Researcher: The target is a peptidyl-prolyl cis-trans isomerase from Marinilabiliales: MKKKNKKQGGSSGQNRKTSEDFLEKNLKKPEINVTESGLQYEIIKEGDGALPDPDGYVKVHQRAMLVGGKTLDDTYKNNEPMEFRLKETIEGYQEGLLMMKTGSRYKFYIPPELAWGKRGSGGRIGPNAVVIFDVSLLECW

The starting antibody Fv, with heavy (H:) and light (L:) chains each numbered sequentially, is: VH: QVQLVQSGAEVKKPGSSVKVSCKASGGSFKYFEISWVRQAPGQGLEWMGGIVPLFGAANYAQKFQGRVTITADESTSTAYMELSSLRSEDTAVYYCARGGFMAAHSGFDYWGRGTLVTVSS VL: DIQMTQSPSTLSASVGDRVTITCRASEGINYYLAWYQQKPGKAPKLLIYKASTLQSGVPSRFSGSRSGTEFTLTISSLQPDDFATYYCQQLYENPLTFGGGTKVEIK

Predicted complex (target, then binder):
């Protein structure tokens, strides 16, 4: 089905409102926590290892998703964890990872302001989209 | 430390094509945007397009739509920019630059040294 | 496309001077603006991203600020290494357009 787009004068604002409504509803769930920045998260499993260094690296399994359930990336599927420096990622993911002890699994619901904002990413992440990361922290250094 | 190594300078005739490579090392190639920016002699910087290898689809500036193709090869950690139907106005230094994680809006923190493409008859 | 109007195009200054360079966006870009320094024959170098965040390894004499759609790069005390051309870039929406550049020359 192909939808016609009107002039986009309110479209970015409409998407922002939709994302805000989702996050408001999501926060009502008893398992969801929120930080001062507005990052929402669920602790699936709490580990007992070290916290990452803000200037350091992590090794993770991740499943990145959109609110509607579309999967953007899934390292669990092929058992190929990834490594990256915390400073190189989006603000919400960086903040979230800094809260995780090694061995933890968290699910982050990242507001667009802490992610890809109005720009989006490669046509796969629309403007003002909430993104969801289901993340297992395997190592940090 | 991330490093972007570009292919060497090229001299091309009008109407031909050029394909410039950008090999990344020292980082996670799959997840970071590689953008292409050109600079004609004595001129400013012009964004041409970019690709996140994970997504496989490139975005292009409208000015270059139909003439530029940007691709990525994860197995070699190399991005490519091909510009077709070359004109003398396409004479420029072509840079690759690394953008943010999955095309976040953090700026371009690592740049290649540039590839001079000269288009002359 | 979002146009970035950068001023001045050329600026003459002496070592120790406070230097201010301005970019104005043709529409709102929130704080998604970067500043780059480029010396002749070299690739640009990121100085500031998200309007005011200093890139790691960049001297603290560089700072950025935002007022609405107007963005400012300030060099508090110009050093010999700072004679270069400076560019702004918006990263709010594709295409990721650059300003026209400001060449900072020795007076």
């Amino acid at each position: 089905m192909k939808k016609k787009n009107k002039k986009q004068g309110g479209s970015s604002g409409q998407n922002r409102k939709t994302s805000e409504d989702f996050l408001e509803k999501n926060l009502k769930k008893p398992e969801i926590n929120v930080t001062e920045s507005g990052l929402q998260y669920e602790i699936i499993k709490e580990g007992d290892g070290a916290l990452p260094d803000p200037d350091g690296y992590v090794k993770v399994h991740q499943r990145a998703m959109l609110v509607g359930g579309k999967t953007l990336d899934d390292t669990y599927k092929n058992n190929e964890p990834m490594e990256f420096r915390l400073k190189e990622t989006i603000e919400g993911y960086q903040e979230g990872l800094l809260m995780m002890k090694t061995g933890s699994r968290y699910k982050f619901y990242i507001p667009p302001e802490l992610a890809w904002g109005k720009r989006g990413s490669g046509g796969r992440i629309g403007p003002n989209a909430v993104v969801i990361f289901d993340v297992s922290l395997l190592e940090c250094w | 430390q991330v490093q972007l190594v570009q292919s060497g300078a090229e001299v091309k005739k009008p109407g031909s094509s050029v394909k410039v490579s950008c090999k990344a090392s020292g980082g996670s190639f799959k997840y970071f945007e590689i953008s292409w920016v050109r600079q004609a002699p004595g001129q400013g910087l012009e964004w041409m397009g970019g690709i996140v290898p994970l997504f496989g689809a490139a975005n292009y500036a409208q000015k270059f739509q139909g003439r530029v193709t940007i691709t990525a090869d994860e197995s070699t950690s190399t991005a490519y920019m091909e510009l077709s139907s070359l004109r003398s106005e396409d004479t420029a230094v072509y840079y690759c630059a690394r953008g943010g994680f999955m095309a976040a809006h953090s700026g371009f923190d690592y740049w290649g040294r540039g590839t001079l493409v000269t288009v002359s008859s | 496309d979002i146009q970035m109007t950068q001023s001045p195009s050329t600026l003459s200054a002496s070592v120790g001077d406070r230097v201010t360079i301005t970019c104005r966006a043709s529409e709102g870009i929130n704080y998604y603006l970067a500043w780059y320094q480029q010396k002749p024959g070299k690739a640009p170098k990121l100085l500031i991203y998200k309007a005011s965040t200093l890139q790691s390894g960049v001297p603290s004499r560089f700072s950025g600020s935002r007022s609405g759609t107007e963005f400012t790069l300030t060099i508090s005390s110009l050093q010999p290494d700072d004679f270069a051309t400076y560019y702004c870039q918006q990263l709010y929406e594709n295409p990721l357009t650059f300003g026209g550049g400001t060449k900072v020359e020795i007076k």

Modeller: Nothing here is measured in a lab; every structure and outcome is a computed prediction.

Researcher: Hypothetically, would H:R98->M with L:N94->R make binding worse or better?

Modeller: Far worse, as predicted, so the start remains the running best. H:R98 in CDR-H3 forms a salt bridge with the target's E88, which uncharged methionine cannot replace. L:N94 in CDR-L3 grazes the target's R119, while arginine finds no steady partner and may be repelled. Either change could be responsible.

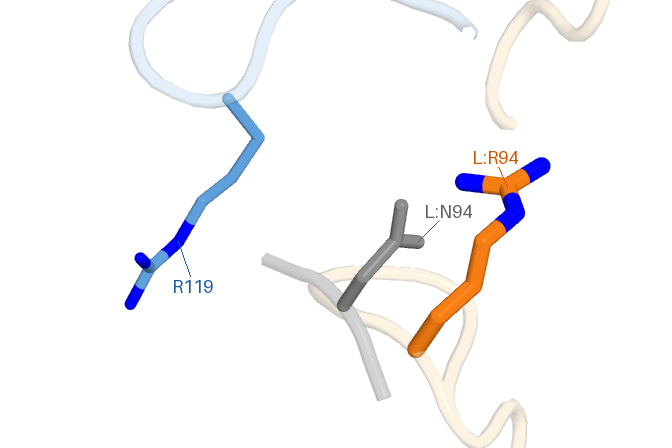
L:N94->R near target R119, with the old side chain gray, the new one orange and target residues blue. Each close-up shows one of several predicted models, with close polar atoms joined by dashes; some don't hold up in repeat predictions, and the text doesn't count them.

Researcher: Is H:E33->Q with H:F55->T predicted to strengthen or weaken binding?

Modeller: To weaken it, so neither stays. Glutamine at H:33 in CDR-H1 gives up the charge and the salt bridge to target R119. In CDR-H2, H:F55 lies against target S121 and R124, while the smaller threonine keeps only R124.

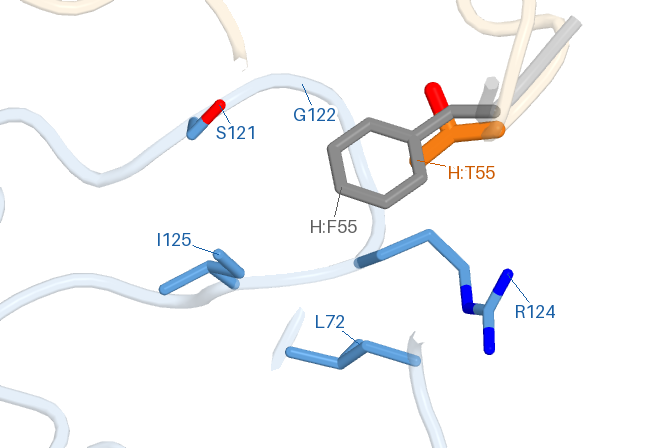
H:F55->T with target S121 and R124.

Researcher: Would you classify H:S28->N with H:F101->Y as affinity-enhancing, affinity-reducing or neutral?

Modeller: Affinity-enhancing in the prediction, making this the running best. H:S28 in CDR-H1 only brushes the target, whereas asparagine hydrogen-bonds to its E83 backbone. In CDR-H3, H:Y101 retains packing on target T89 and W116, loses Y93 and F133, and hydrogen-bonds to Q62. The added hydroxyl plausibly suits a partly polar pocket.

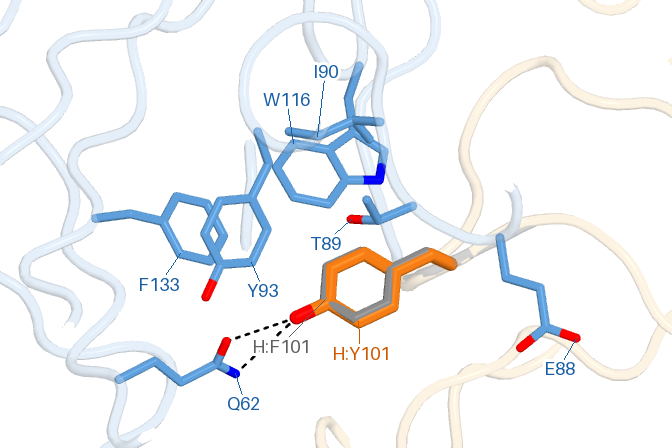
H:F101->Y with target Q62, T89 and W116.

Researcher: Where does H:Y31->R with H:S106->N land relative to the running best?

Modeller: Above it in predicted binding, and both carry forward. Arginine at H:31 in CDR-H1 still rests against target D73 and M82, but replaces a hydrogen bond to acidic D73 with a salt bridge. H:106 in CDR-H3, previously without a steady partner, now hydrogen-bonds to the target's K87 backbone. These gains may outweigh H:Y101 slipping off T89 and W116.

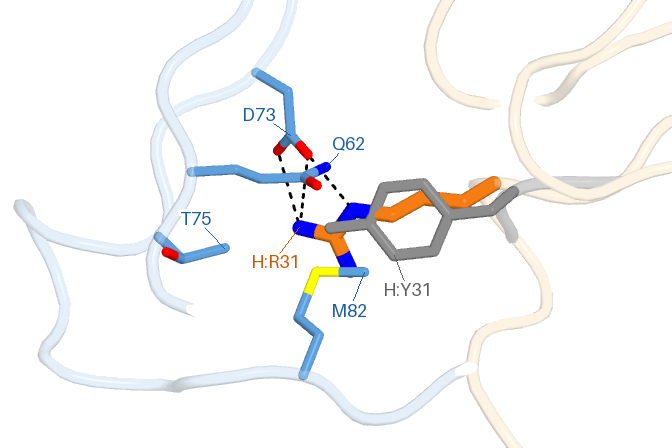
H:Y31->R with target D73 and M82.

Researcher: Would H:F55->L with L:Y31->K make predicted binding worse or better?

Modeller: Neither, so the running best stands. H:F55 by now covers target W116, S121 and I125, while leucine touches S121 and R124. In CDR-L1, lysine at L:31 turns a glancing contact with target E91 into a salt bridge. A loss and a gain may cancel, or both may matter little.

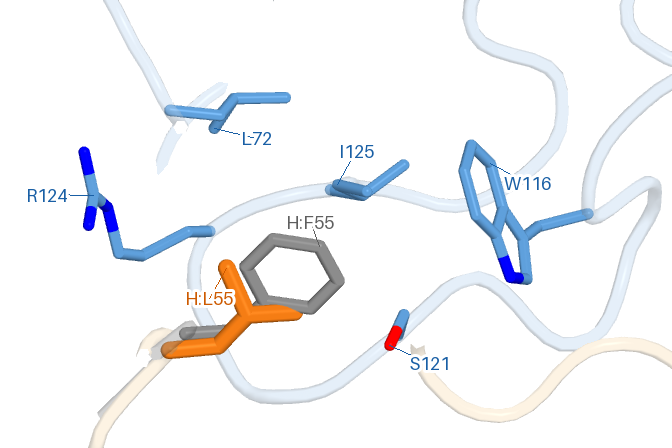
H:F55->L with target W116, S121, R124 and I125.

Researcher: Is the mutant with H:F55->S and H:A57->V expected to bind more strongly or more weakly?

Modeller: More weakly, and it is set aside. Serine trades the ring's broad contact for target R124 alone. Nearby valine settles on target G122, which alanine only skims, but that apparently cannot make up for the missing bulk.

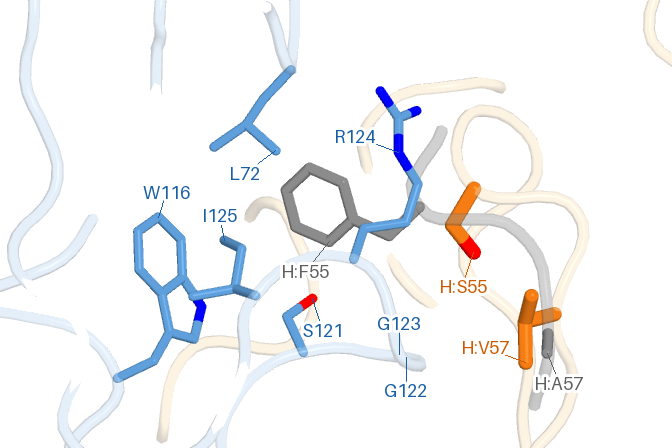
H:F55->S and H:A57->V with target W116, G122 and R124.

Researcher: How would you classify H:F55->L with H:R98->I?

Modeller: As affinity-reducing in the prediction, so both are dropped. Leucine leaves target W116 but fits against L72, S121, G122, R124 and I125. Isoleucine forfeits the salt bridge to target E88. Since leucine was tolerated with another partner, H:98 is the likelier cause.

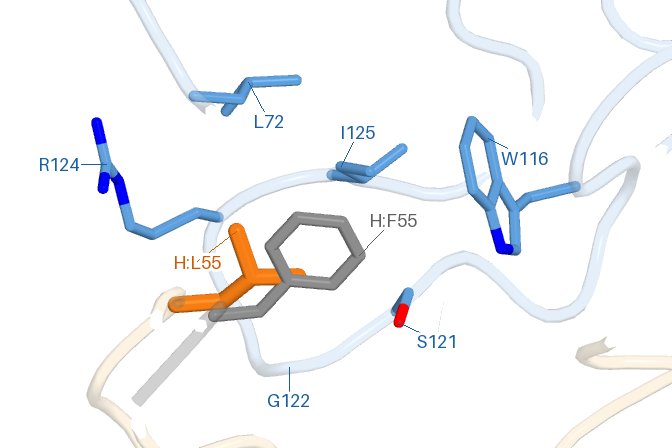
H:F55->L with target L72, S121, R124 and I125.

Researcher: Where does H:A103->S with L:Y31->K land?

Modeller: Above the running best in predicted binding, and it takes over. Serine in CDR-H3 sits against target T89 as alanine does, while H:M102 gains a backbone hydrogen bond there. L:K31 again pairs with target E91, now joined by L:Y32. The lysine also appeared in a neutral mutant, so its share of the gain is uncertain.

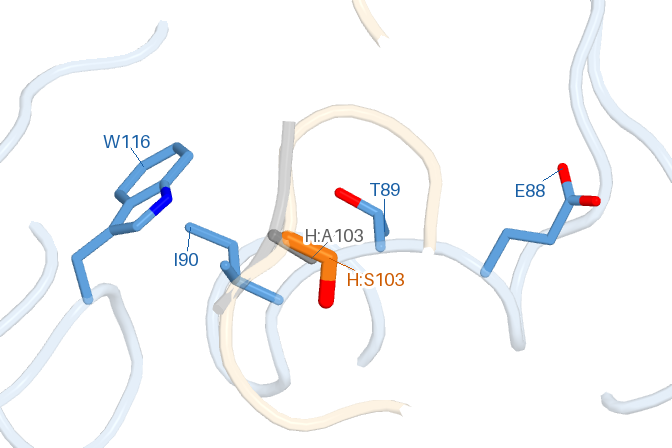
H:A103->S with target E88, T89 and W116.

Researcher: Hypothetically, would H:F32->Y with H:N106->Y make binding worse or better?

Modeller: Better, by prediction, and both are kept. In CDR-H1, H:F32 only leans on target E88, whereas tyrosine offers the carboxylate a hydrogen bond. H:Y106 exchanges the bond to the target's K87 backbone for packing along K87 and E88. H:R98 loses its salt bridge, so the tyrosines may offer another way to hold E88.

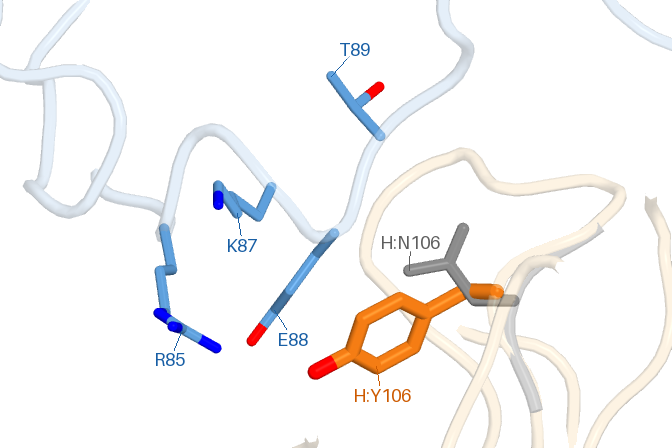
H:N106->Y with target K87 and E88.

Researcher: Is H:Y32->K with H:A104->F predicted to strengthen or weaken binding?

Modeller: To weaken it greatly, so the running best holds. Lysine converts the hydrogen bond with target E88 into a salt bridge. Phenylalanine in CDR-H3 touches target W116 and R119, but loses alanine's backbone bond to R119. H:M102 and H:S103 also lose hydrogen bonds to the target's E88 to I90 stretch, suggesting that the bulk unseats the loop.

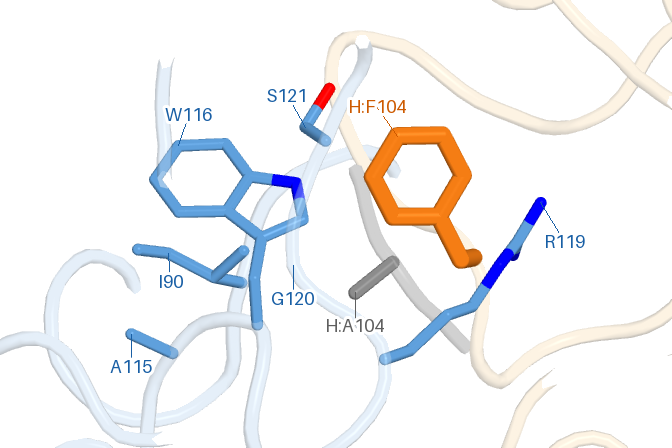
H:A104->F with target W116 and R119.

Researcher: How does H:F55->I with H:S103->G classify?

Modeller: As affinity-reducing in the prediction, and neither is kept. Isoleucine retains target S121 and I125 and adds G122, but loses W116 and a backbone bond to G123. Glycine swaps serine's hydrogen bonds to target E88 and W116 for one to R119, and may loosen the loop.

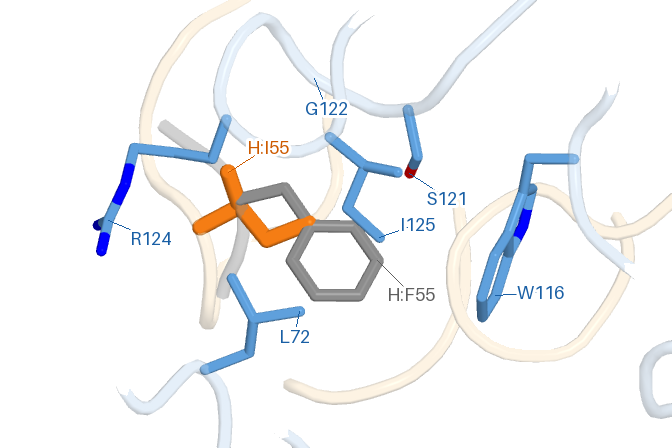
H:F55->I with target W116, S121, G122 and I125.

Researcher: Where does H:L54->Y with H:Y101->N land?

Modeller: Far below the running best in predicted binding, so it is discarded. Tyrosine at H:54 in CDR-H2 stays against target D73 but loses the backbone bond to R124. H:Y101 packs against target Q62, M82 and F84 and hydrogen-bonds to Q62, E88 and T89. Asparagine makes only faint contacts, probably leaving the pocket underfilled.

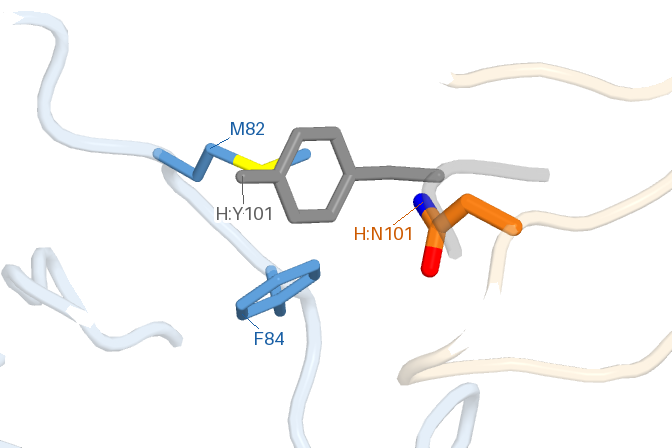
H:Y101->N with target M82 and F84, the old binder laid onto the new pose.

Researcher: Would H:Y101->N with H:A104->L make predicted binding worse or better?

Modeller: Worse, so the running best stays. Asparagine keeps target F84 and the backbone bonds to E88 and T89, but loses Q62 and M82. Leucine preserves alanine's contacts and adds packing on target R119, yet H:M102 again loses its bonds to T89 and I90. Both an underfilled pocket and crowding could contribute.

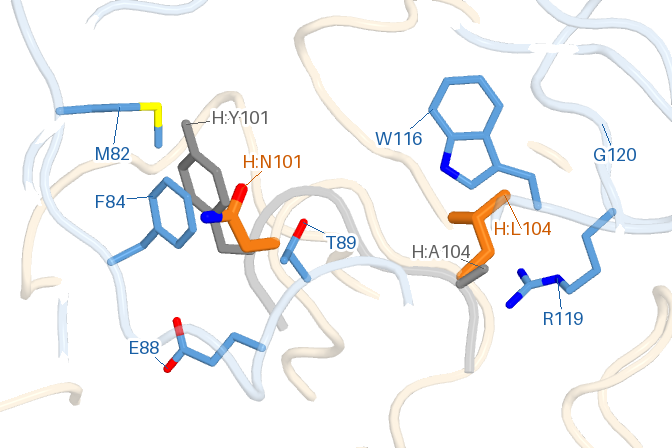
H:Y101->N and H:A104->L with target M82, F84, W116 and R119.

Researcher: Is H:N28->W with L:Y32->R predicted to strengthen or weaken binding?

Modeller: To weaken it, and both are dropped. H:N28 by now only grazes target M82 and E83, and tryptophan finds no steady contact. Arginine at L:32 in CDR-L1 bonds to the target's E113 and A115 backbone, but abandons tyrosine's packing and hydrogen bond with E91. Positive charge near an acid does not guarantee pairing.

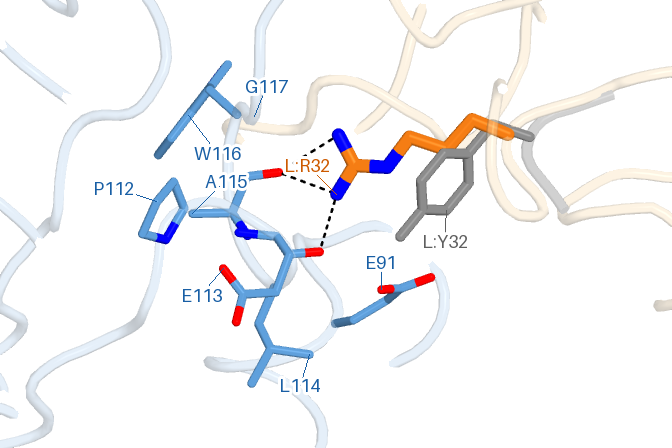
L:Y32->R with target E91, E113 and A115.

Researcher: Which design is best overall?

Modeller: The one carrying H:S28->N, H:Y31->R, H:F32->Y, H:F101->Y, H:A103->S, H:S106->Y (by way of asparagine) and L:Y31->K. It ranks far above the start, with a confidently predicted interface: VH: QVQLVQSGAEVKKPGSSVKVSCKASGGNFKRYEISWVRQAPGQGLEWMGGIVPLFGAANYAQKFQGRVTITADESTSTAYMELSSLRSEDTAVYYCARGGYMSAHYGFDYWGRGTLVTVSS VL: DIQMTQSPSTLSASVGDRVTITCRASEGINKYLAWYQQKPGKAPKLLIYKASTLQSGVPSRFSGSRSGTEFTLTISSLQPDDFATYYCQQLYENPLTFGGGTKVEIK

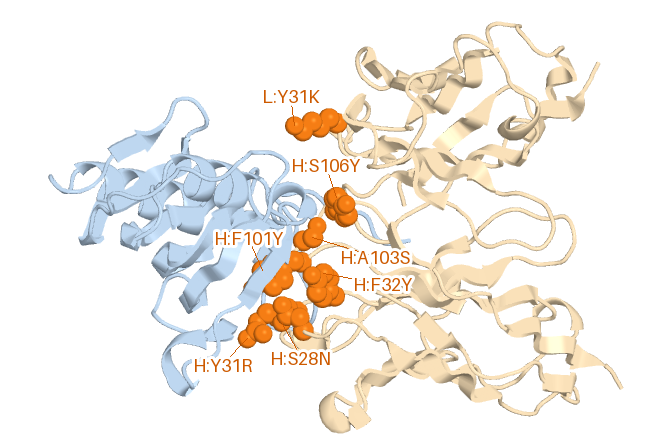
The final complex, target pale blue and binder pale orange, with side chains that differ from the start as orange spheres.

Researcher: What does this target want from a binder?

Modeller: Changes came in pairs, so preferences at single positions are inferences. The predictions favor a CDR-H3 with tyrosine at H:101 against target Q62, M82 and F84, H:M102 against W116 and F133, and small residues at H:103 and H:104, serine and alanine, where the loop hydrogen-bonds to the target. H:55 suits a large hydrophobic side chain against target W116, S121 and I125, with phenylalanine retained and leucine possibly tolerated.

Around that core they favor complementary charges: H:R31 for target D73, L:K31 and L:K50 for E91, H:E33 for R119 and L:E93 for K118. Tyrosines at H:32 and H:106 hold target E88, and L:Y32 holds E91.

They disfavor shrinking H:55 or H:101 to a small polar residue, enlarging H:104, neutralizing H:33, and replacing either chain's Y32 with a basic residue. Hydrophobic replacements for H:R98 also fared poorly, though only while its salt bridge to target E88 was still in place.